# Shaping a Minibinder Against the Strands of Cas2

## The surface that Cas2 presents

The target is Cas2, a CRISPR-associated endoribonuclease, and the surface in question is built mostly from its strands. Ile4, Phe6, Val39, Leu70, Val72, Met80, Ile82 and Ile84 offer a broad greasy patch. Charged residues lie around it: Glu68, Lys79, Glu81 and Glu86. The stretch from Lys79 to Gly85 also exposes backbone groups that can pair with another strand.

The binder is an 84-residue minibinder. Its helix 1 lies on the greasy patch, with Val5, Ile8, Phe12 and Ile16 facing the target, while Arg4 and Arg9 form salt bridges with the target's Glu86 and Glu68. Its strand 2, residues 62 to 68, pairs backbone to backbone with the target's Lys79, Glu81, Ile83 and Gly85. Short loops at either end reach Asp8 and Ser87.

Everything here is computed, structures and outcomes alike: none of these proteins has been made or tested, and the effects on binding are predictions.

Target sequence, Cas2: MRVIVFFDLPVITPENRHNYSVFRKYLIKSGFIMQQKSVYSKLVLNLTNRDSIVKSIEKNKPPEGLVEVLTVTEKQYAKMEIIIGESKTEYLNTDERLVVL

Starting binder, the first working design: SRRRVRLIRRLFELAIRLADDPDADPDEVRRRIRRTARELAELGSGEYEFKEQRDDEGRVTRVFIVYSDDPELVERAVERFERQ

Structure prediction before any mutation:
Amino acid sequence: MRVIVFFDLPVITPENRHNYSVFRKYLIKSGFIMQQKSVYSKLVLNLTNRDSIVKSIEKNKPPEGLVEVLTVTEKQYAKMEIIIGESKTEYLNTDERLVVL
Amino acid sequence: SRRRVRLIRRLFELAIRLADDPDADPDEVRRRIRRTARELAELGSGEYEFKEQRDDEGRVTRVFIVYSDDPELVERAVERFERQ
């Protein structure tokens, strides 16, 4: 099964941008892979592992913004291809926000 | 924006339902996918495409949704999907 994280974090102030960077680094260090800008996924083995990761996300989410989580089976994940690509971004991080897989 | 992220999550949930929920009405799910994708495209002044692949028994085997304000991204994504 996979845990998918969707987030919308502000990047207007320097503190906002710092919190954004910290959260992205936390996701990567925790074994998440960027699927698209603001959409990250991690393979988890069981519900206990999923629950542990959800608790960790709650502890590490920034004070401002929205973070949402969806759990899917590997069969479900393999059947879907959802691409959200924006050339103009409200969040200043990279021109590499479009990942071609 | 919170609306954009909620629409994106809803597309994932609906795609899962279309692909793997035997209790869902597939035509109603398809209508909701199109509505949700259109809302997202309007919010971002972009375009969307929604496609699916089915087996010989009519069961959905792949669900493909793209939204972008970049028409070349949409075209590239559709081309990649159709090559499979």

Each mutant below is compared with the working design of that moment. If it is predicted to bind better, it becomes the working design; otherwise its replacements are dropped.

## Helix 1 and the greasy patch

The first mutant is Arg6→Tyr/Val66→Lys. Arg6, on helix 1, makes only marginal contact with the target's Glu68. Val66, on strand 2, rests against the target's Ile83, one nonpolar side chain on another. Predicted affinity decreases sharply, and the working design stays as it is. The model no longer places the binder with confidence, so there are no new contacts to read. A charged Lys is probably a poor partner for Ile83, but the two replacements arrive together and neither can be blamed alone.

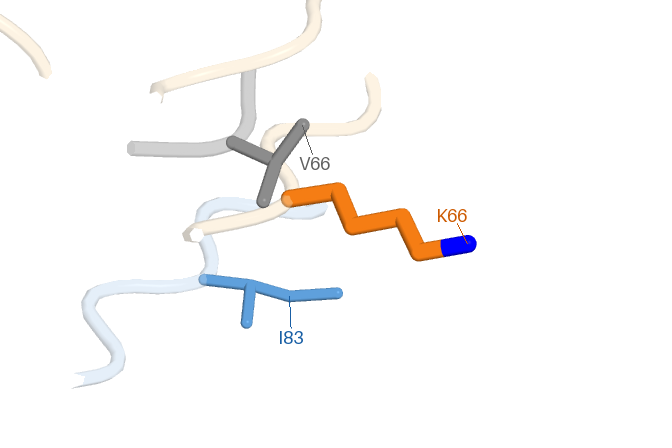
Val66→Lys laid onto the earlier design's pose, with the old side chain in gray, the new one in orange and the target's Ile83 in blue. In every panel, a dashed line is a polar contact in that particular model; the text goes by what most predictions agree on, which may be fewer bonds.

The next mutant is Phe12→Glu, a single replacement in the middle of helix 1. Phe12 sits deep in the greasy patch, touching the target's Ile4, Phe6, Met80 and Ile82. Predicted binding is far weaker, and Phe12 is kept. Again the model finds no placement it can trust. The likely reason is that Glu brings a negative charge into a pocket of nonpolar side chains that cannot balance it.

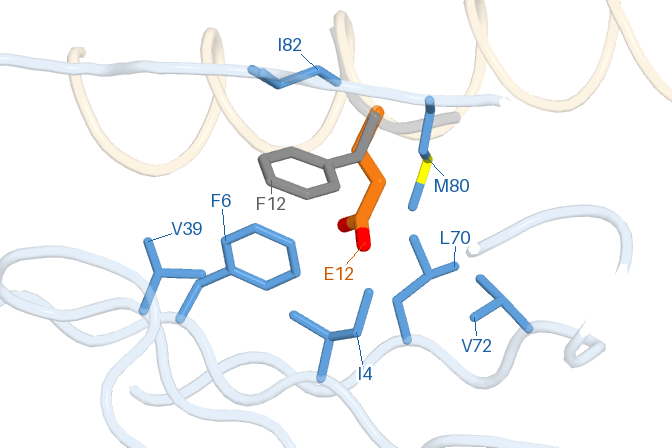
Phe12→Glu laid onto the earlier design's pose, near the target's Ile4, Phe6, Val39, Leu70, Val72, Met80 and Ile82.

## Strand 2 beside the target's strand

Attention moves to strand 2 with Tyr67→Gln. Tyr67 does two jobs: its backbone hydrogen-bonds with the backbone of the target's Ile83 and Gly85, and its side chain lies against Ile84. The replacement is predicted to boost binding, and Gln67 joins the working design. The backbone pairing survives, while the side chain's packing on Ile84 disappears. In its place, the binder's Leu40, on helix 2, now packs on Ile84. Perhaps the smaller Gln leaves Leu40 room to reach that residue.

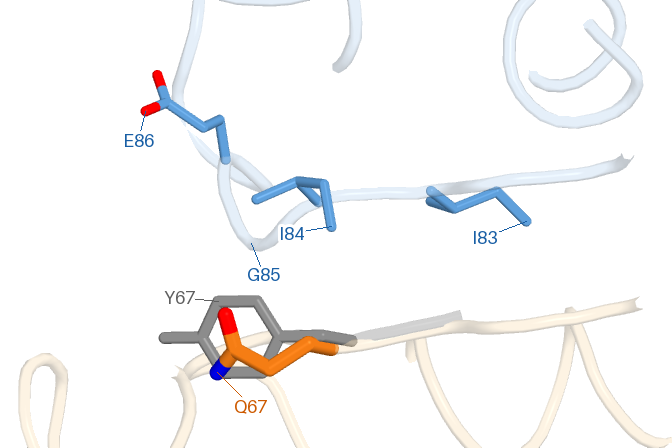
Tyr67→Gln on strand 2, with the target's Ile83, Ile84, Gly85 and Glu86.

Three residues earlier on the same strand, the mutant Phe64→Leu trades an aromatic ring for a smaller, branched side chain. Phe64 packs on the target's Glu81, presumably against the nonpolar part of that side chain. Predicted affinity drops by a large margin, and Phe64 remains. No reliable placement comes out of the model, so the contacts cannot explain the loss directly. A plausible cause is that Leu offers less surface than Phe.

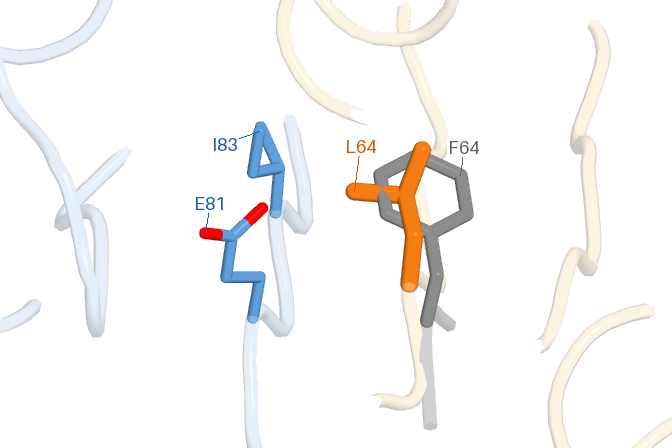
Phe64→Leu on strand 2, with the target's Glu81 and Ile83.

## The middle of helix 1

Ile8→Leu is a subtle mutant, since the two side chains are equally greasy and contain the same atoms, branched differently. Ile8 packs on the target's Phe6 and Ile84. Predicted binding is weaker, and Ile8 stays. Leu8 touches the same two target residues, so the contacts do not explain the result.

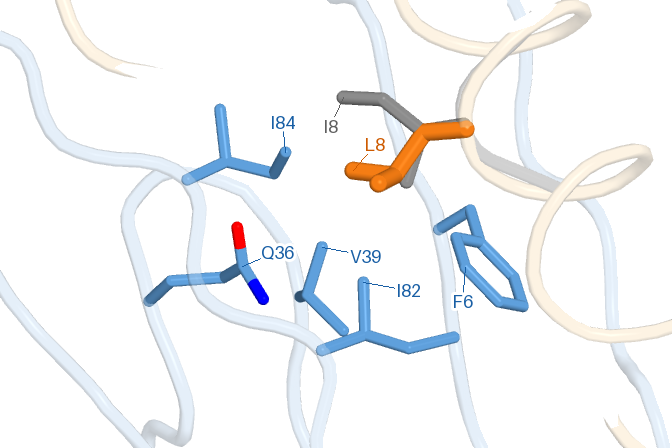
Ile8→Leu on helix 1, with the target's Phe6, Gln36, Val39, Ile82 and Ile84.

The following mutant pairs helix 1 with strand 2: Phe12→Tyr/Arg62→Lys. Phe12 fills the pocket described earlier, and Arg62, at the start of strand 2, forms a salt bridge with the target's Glu81. Predicted affinity increases, and both replacements are carried forward. Tyr12 keeps all four of Phe12's contacts and adds a hydrogen bond to the target's Gln36. Lys62 gives up the salt bridge, but its side chain hydrogen-bonds to the backbone of Ala78 and packs on Lys79. Asp69 also hydrogen-bonds to the backbone of Ser87. Tyr suits a pocket that is greasy with a polar residue within reach, which may account for part of the gain, though the pair does not reveal how the credit divides.

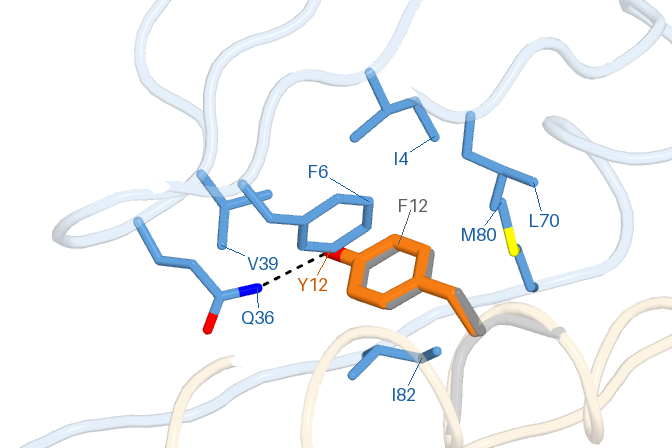
Phe12→Tyr on helix 1, with the target's Ile4, Phe6, Gln36, Val39, Leu70, Met80 and Ile82.

## The first loop and a return to strand 2

Arg2→Ala/Glu75→Arg joins two distant sites. Arg2, in the loop before helix 1, hydrogen-bonds through its backbone to the target's Asp8 and lays its side chain on Leu66. Glu75, on helix 3, has no steady contact with the target. The pair is predicted to boost binding, and both changes enter the working design. Ala2 keeps the backbone hydrogen bond but loses the packing on Leu66; Arg75, like Glu75, touches nothing steadily. The contacts therefore do not show where the gain comes from, and neither replacement can claim it.

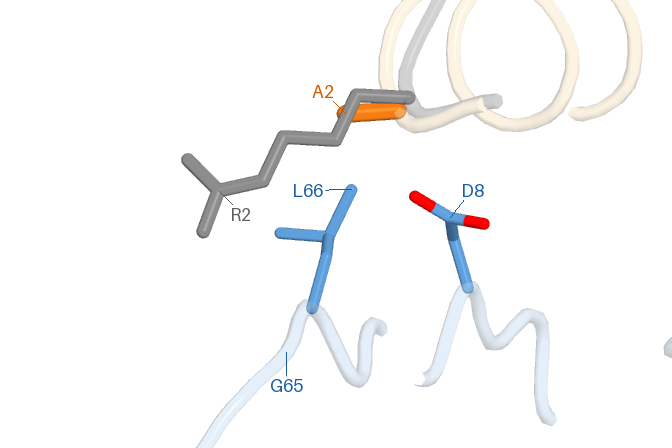
Arg2→Ala in the first loop, with the target's Asp8, Gly65 and Leu66.

Strand 2 is tested again with Phe64→Ala, which cuts the ring packed on the target's Glu81 back to a single methyl group. The result is much weaker predicted binding, and Phe64 is retained. Ala64 scarcely meets Glu81. The binder's Arg80 picks up a salt bridge with that same Glu81, but other contacts go: Arg4's salt bridge with Glu86, Lys62's hydrogen bond to the backbone of Ala78, and Ile65's packing on Ile82. The lost bulk at position 64 is the likely root of the trouble.

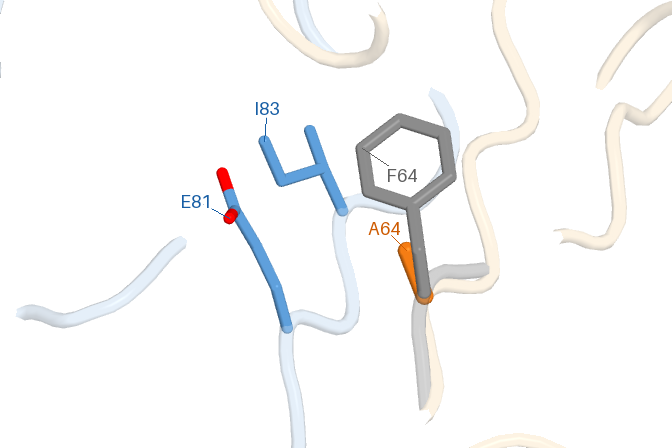
Phe64→Ala on strand 2, with the target's Glu81 and Ile83.

## The loop after strand 2

In the mutant Asp56→Glu/Asp69→Leu, the first site is a loop residue with no steady contact to the target. The second, Asp69, follows strand 2, and its side chain hydrogen-bonds to the backbone of the target's Ser87. Predicted affinity decreases, and both Asp residues stay. Glu56 still makes no steady contact, while Leu69 packs on the target's Lys88 instead of bonding to Ser87. Arg4's salt bridge with Glu86 and Ser68's hydrogen bond to the backbone of Gly85 are lost too. Leu cannot replace Asp's polar side-chain contact, which may matter here, but the paired edit leaves this unproven.

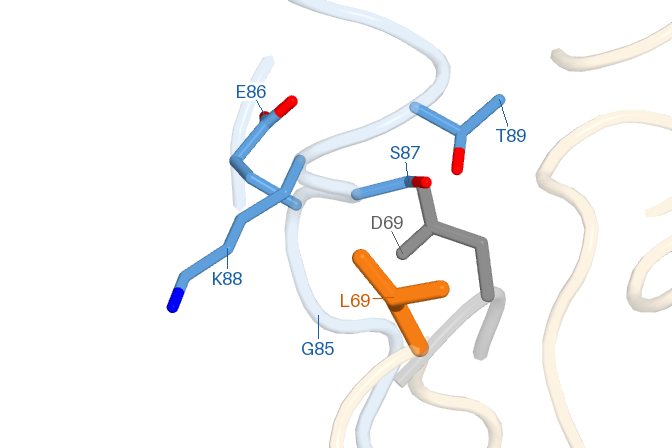
Asp69→Leu in the loop after strand 2, with the target's Gly85, Glu86, Ser87, Lys88 and Thr89.

## Three positions revisited

Phe64→Leu now returns in a changed setting, because the working design has gained Tyr12, Lys62, Ala2 and Arg75 since it was last tried. Phe64 still packs on the target's Glu81. The replacement is predicted to diminish binding, this time by a plain rather than a large margin, and Phe64 stays. The model now gives a confident placement, in which Leu64 still packs on Glu81 and Arg80 adds a salt bridge to it. Lys62's hydrogen bond to the backbone of Ala78 and Ile65's packing on Ile82 are missing, however. As with Ala, a side chain smaller than Phe seems to support this region less well.

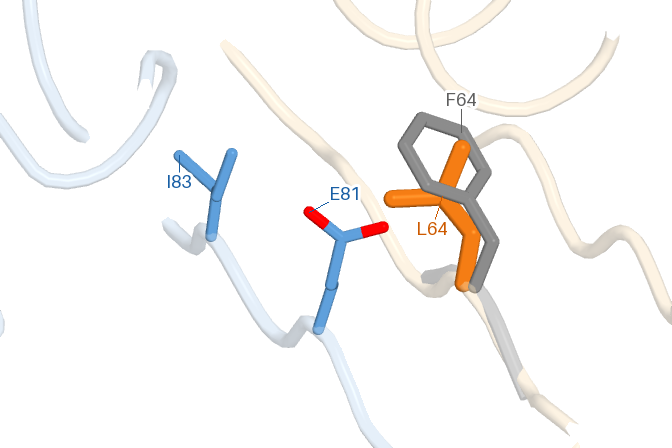
Phe64→Leu in the updated working design, with the target's Glu81 and Ile83.

On helix 1, Tyr12→Val replaces a large aromatic side chain with a small greasy one. Tyr12 packs on the target's Ile4, Phe6, Met80 and Ile82 and hydrogen-bonds to Gln36. Predicted binding is weaker, so Tyr12 holds its place. Val12 reaches only Phe6 and Leu70. Ala15 now packs on Met80 and Asp69 on Glu86, while Ser1 loses its backbone hydrogen bond to Asp8. Val is probably too small to fill the pocket, and it cannot make Tyr's hydrogen bond.

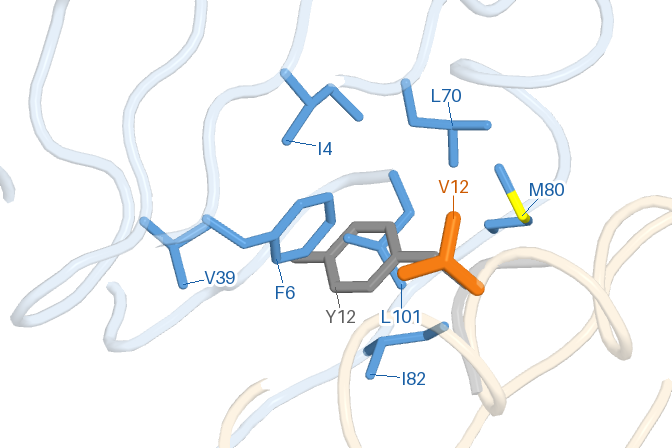
Tyr12→Val on helix 1, with the target's Ile4, Phe6, Val39, Leu70, Met80, Ile82 and Leu101.

Ile65→Leu is another exchange between similar greasy side chains, this time on strand 2. Ile65 pairs through its backbone with the target's Glu81 and Ile83, and its side chain packs on Ile82. Predicted affinity decreases, and Ile65 is kept. Leu65 preserves the backbone pairing but no longer packs on Ile82, and that missing greasy contact is the likely reason.

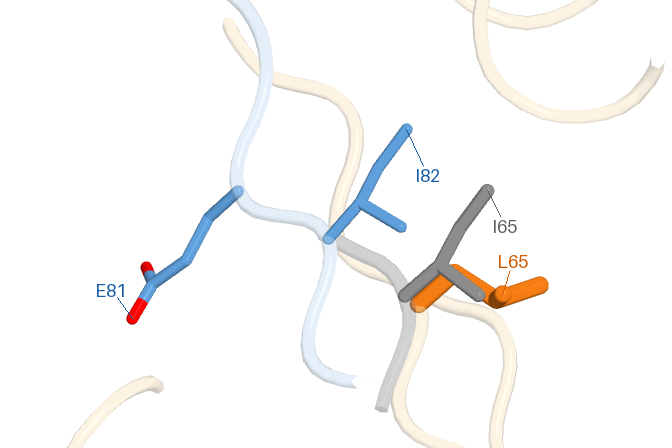
Ile65→Leu on strand 2, with the target's Glu81 and Ile82.

## Where helices 1 and 2 approach the target

The mutant Ala15→Met/Leu40→Met lengthens two side chains. Ala15, on helix 1, only grazes the target's Met80 and Ile82; Leu40, on helix 2, packs on Ile84. Predicted binding is far weaker, and both original residues stay. The model gives no dependable placement from which to read new contacts. Met is much larger than Ala and may crowd the close approach of helix 1, but the change at Leu40 could equally be responsible.

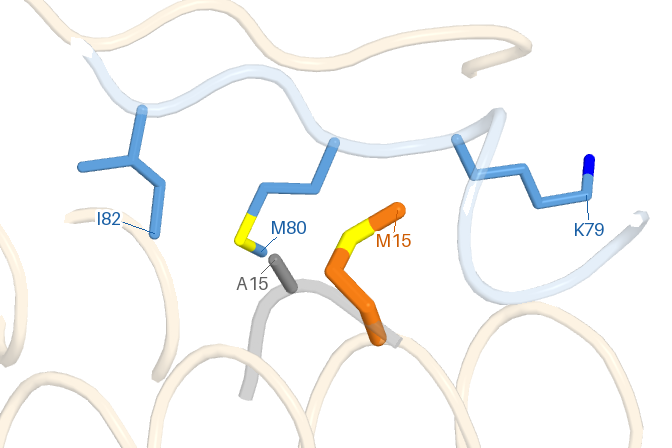
Ala15→Met on helix 1, with the target's Lys79, Met80 and Ile82.

## The first loop again

Ala2→Tyr puts a large aromatic side chain where Ala2 offers little more than its backbone hydrogen bond to the target's Asp8. Predicted affinity increases, and Tyr2 becomes part of the working design. Tyr2 packs on Asp8, Gly65 and Leu66. The backbone hydrogen bonds from Ser1 and residue 2 to Asp8 are gone, but Tyr12 now also packs on Val39, and Asp69 on Glu86 and Ser87. The broad side chain probably gains more through packing than the loop gives up in hydrogen bonds.

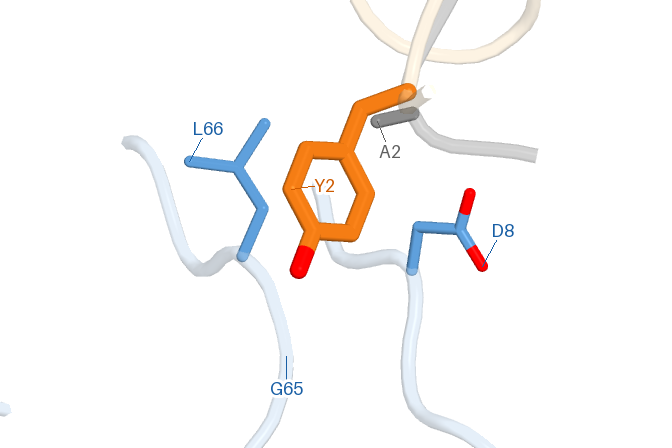
Ala2→Tyr in the first loop, with the target's Asp8, Gly65 and Leu66.

## Bulk around the paired strands

Ala19→Trp/Ile65→Phe adds aromatic bulk at two sites. Ala19, on helix 1, hydrogen-bonds through its backbone to the target's Lys79 and packs on it; Ile65 has the pairing and the Ile82 contact already described. The pair is predicted to diminish binding severely, and neither replacement is kept. Trp19 packs on Gln76, Lys79 and Met80 but loses the backbone hydrogen bond. Phe65 keeps its pairing but packs on Ile84 rather than Ile82. Leu11, Tyr12 and Ala15 gain packing on Ile82, Leu70 and Met80 respectively, whereas the salt bridges from Arg4 to Glu86 and Asp20 to Lys79 vanish, as does Tyr12's packing on Val39. The added bulk probably disturbs contacts nearby, though which replacement does more harm is unclear.

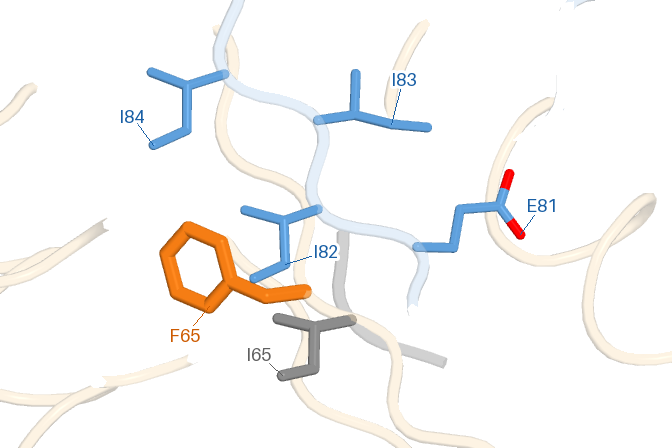
Ile65→Phe on strand 2, with the target's Glu81, Ile82, Ile83 and Ile84.

Val63→Phe enlarges another strand 2 residue. Val63 pairs through its backbone with the target's Lys79 and Glu81. Predicted affinity falls by a large margin, and Val63 remains. Phe63 keeps the pairing and even packs on Lys79 and Met80. Yet Asp20's salt bridge with Lys79, Leu40's packing on Ile84 and Lys62's hydrogen bond to the backbone of Ala78 all disappear. The larger ring may cost more by disrupting its neighbors than it earns itself.

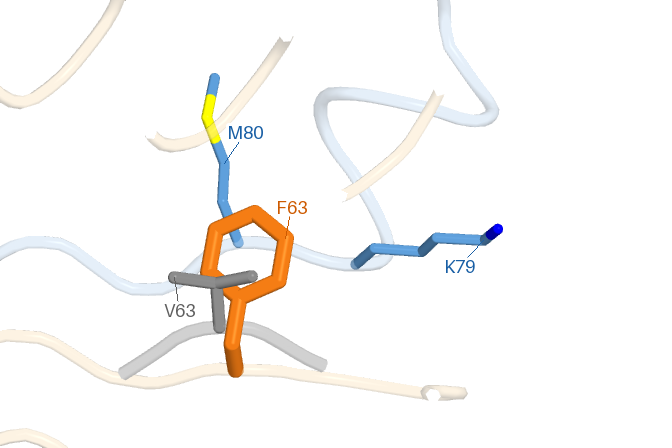
Val63→Phe on strand 2, with the target's Lys79 and Met80.

## The assembled interface

The best design overall is the one completed by Ala2→Tyr. Relative to the start it carries Tyr2, Tyr12, Lys62, Gln67 and Arg75, and its predicted binding is far stronger.

Final binder: SYRRVRLIRRLYELAIRLADDPDADPDEVRRRIRRTARELAELGSGEYEFKEQRDDEGRVTKVFIVQSDDPELVRRAVERFERQ

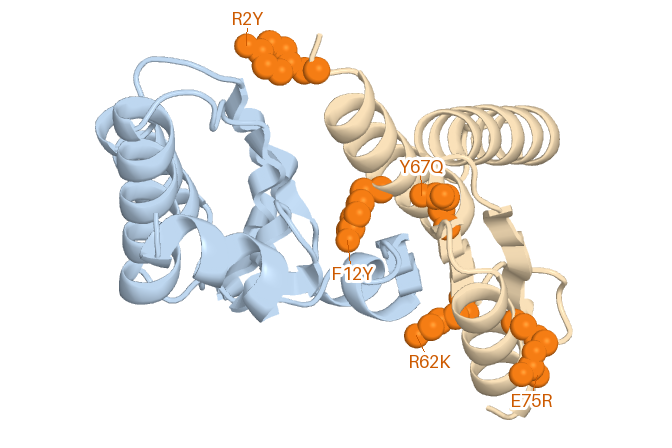
The whole final complex, with the target in pale blue, the binder in pale orange and the side chains that differ from the start as orange spheres.

## What this target wants from a binder

The predictions favor a helix that fills the greasy patch and a strand that pairs with the target's residues 79 to 85. Position 12 is the clearest case. It wants a large aromatic side chain: Glu and Val both fare worse there, and Tyr, which can also reach Gln36, appears in a better design, although it arrived with Lys62. At position 8, Ile is preferred over Leu for reasons the contacts do not show.

On strand 2, keeping the backbone pairing is not enough. Position 64 favors Phe over Leu and Ala, and position 65 favors Ile over Leu, with Phe also suspect there. Val is the better choice at 63, where a larger ring appears to disturb its surroundings. Position 67 accepts Gln in place of Tyr, with a predicted gain. A greasy residue at 66 matches Ile83, but the case against Lys there rests on a paired edit.

In the first loop, position 2 favors Tyr, which can cover Asp8, Gly65 and Leu66. After strand 2, a polar Asp at 69 suits the backbone of Ser87, though its replacement was tested only alongside another. The value of Arg75 is likewise unresolved.

What to avoid, then, is charge buried in the greasy patch, small side chains at 12 and 64, and added bulk where helix and strand already fit closely. A new contact is worth having only if it does not cost the interface more elsewhere.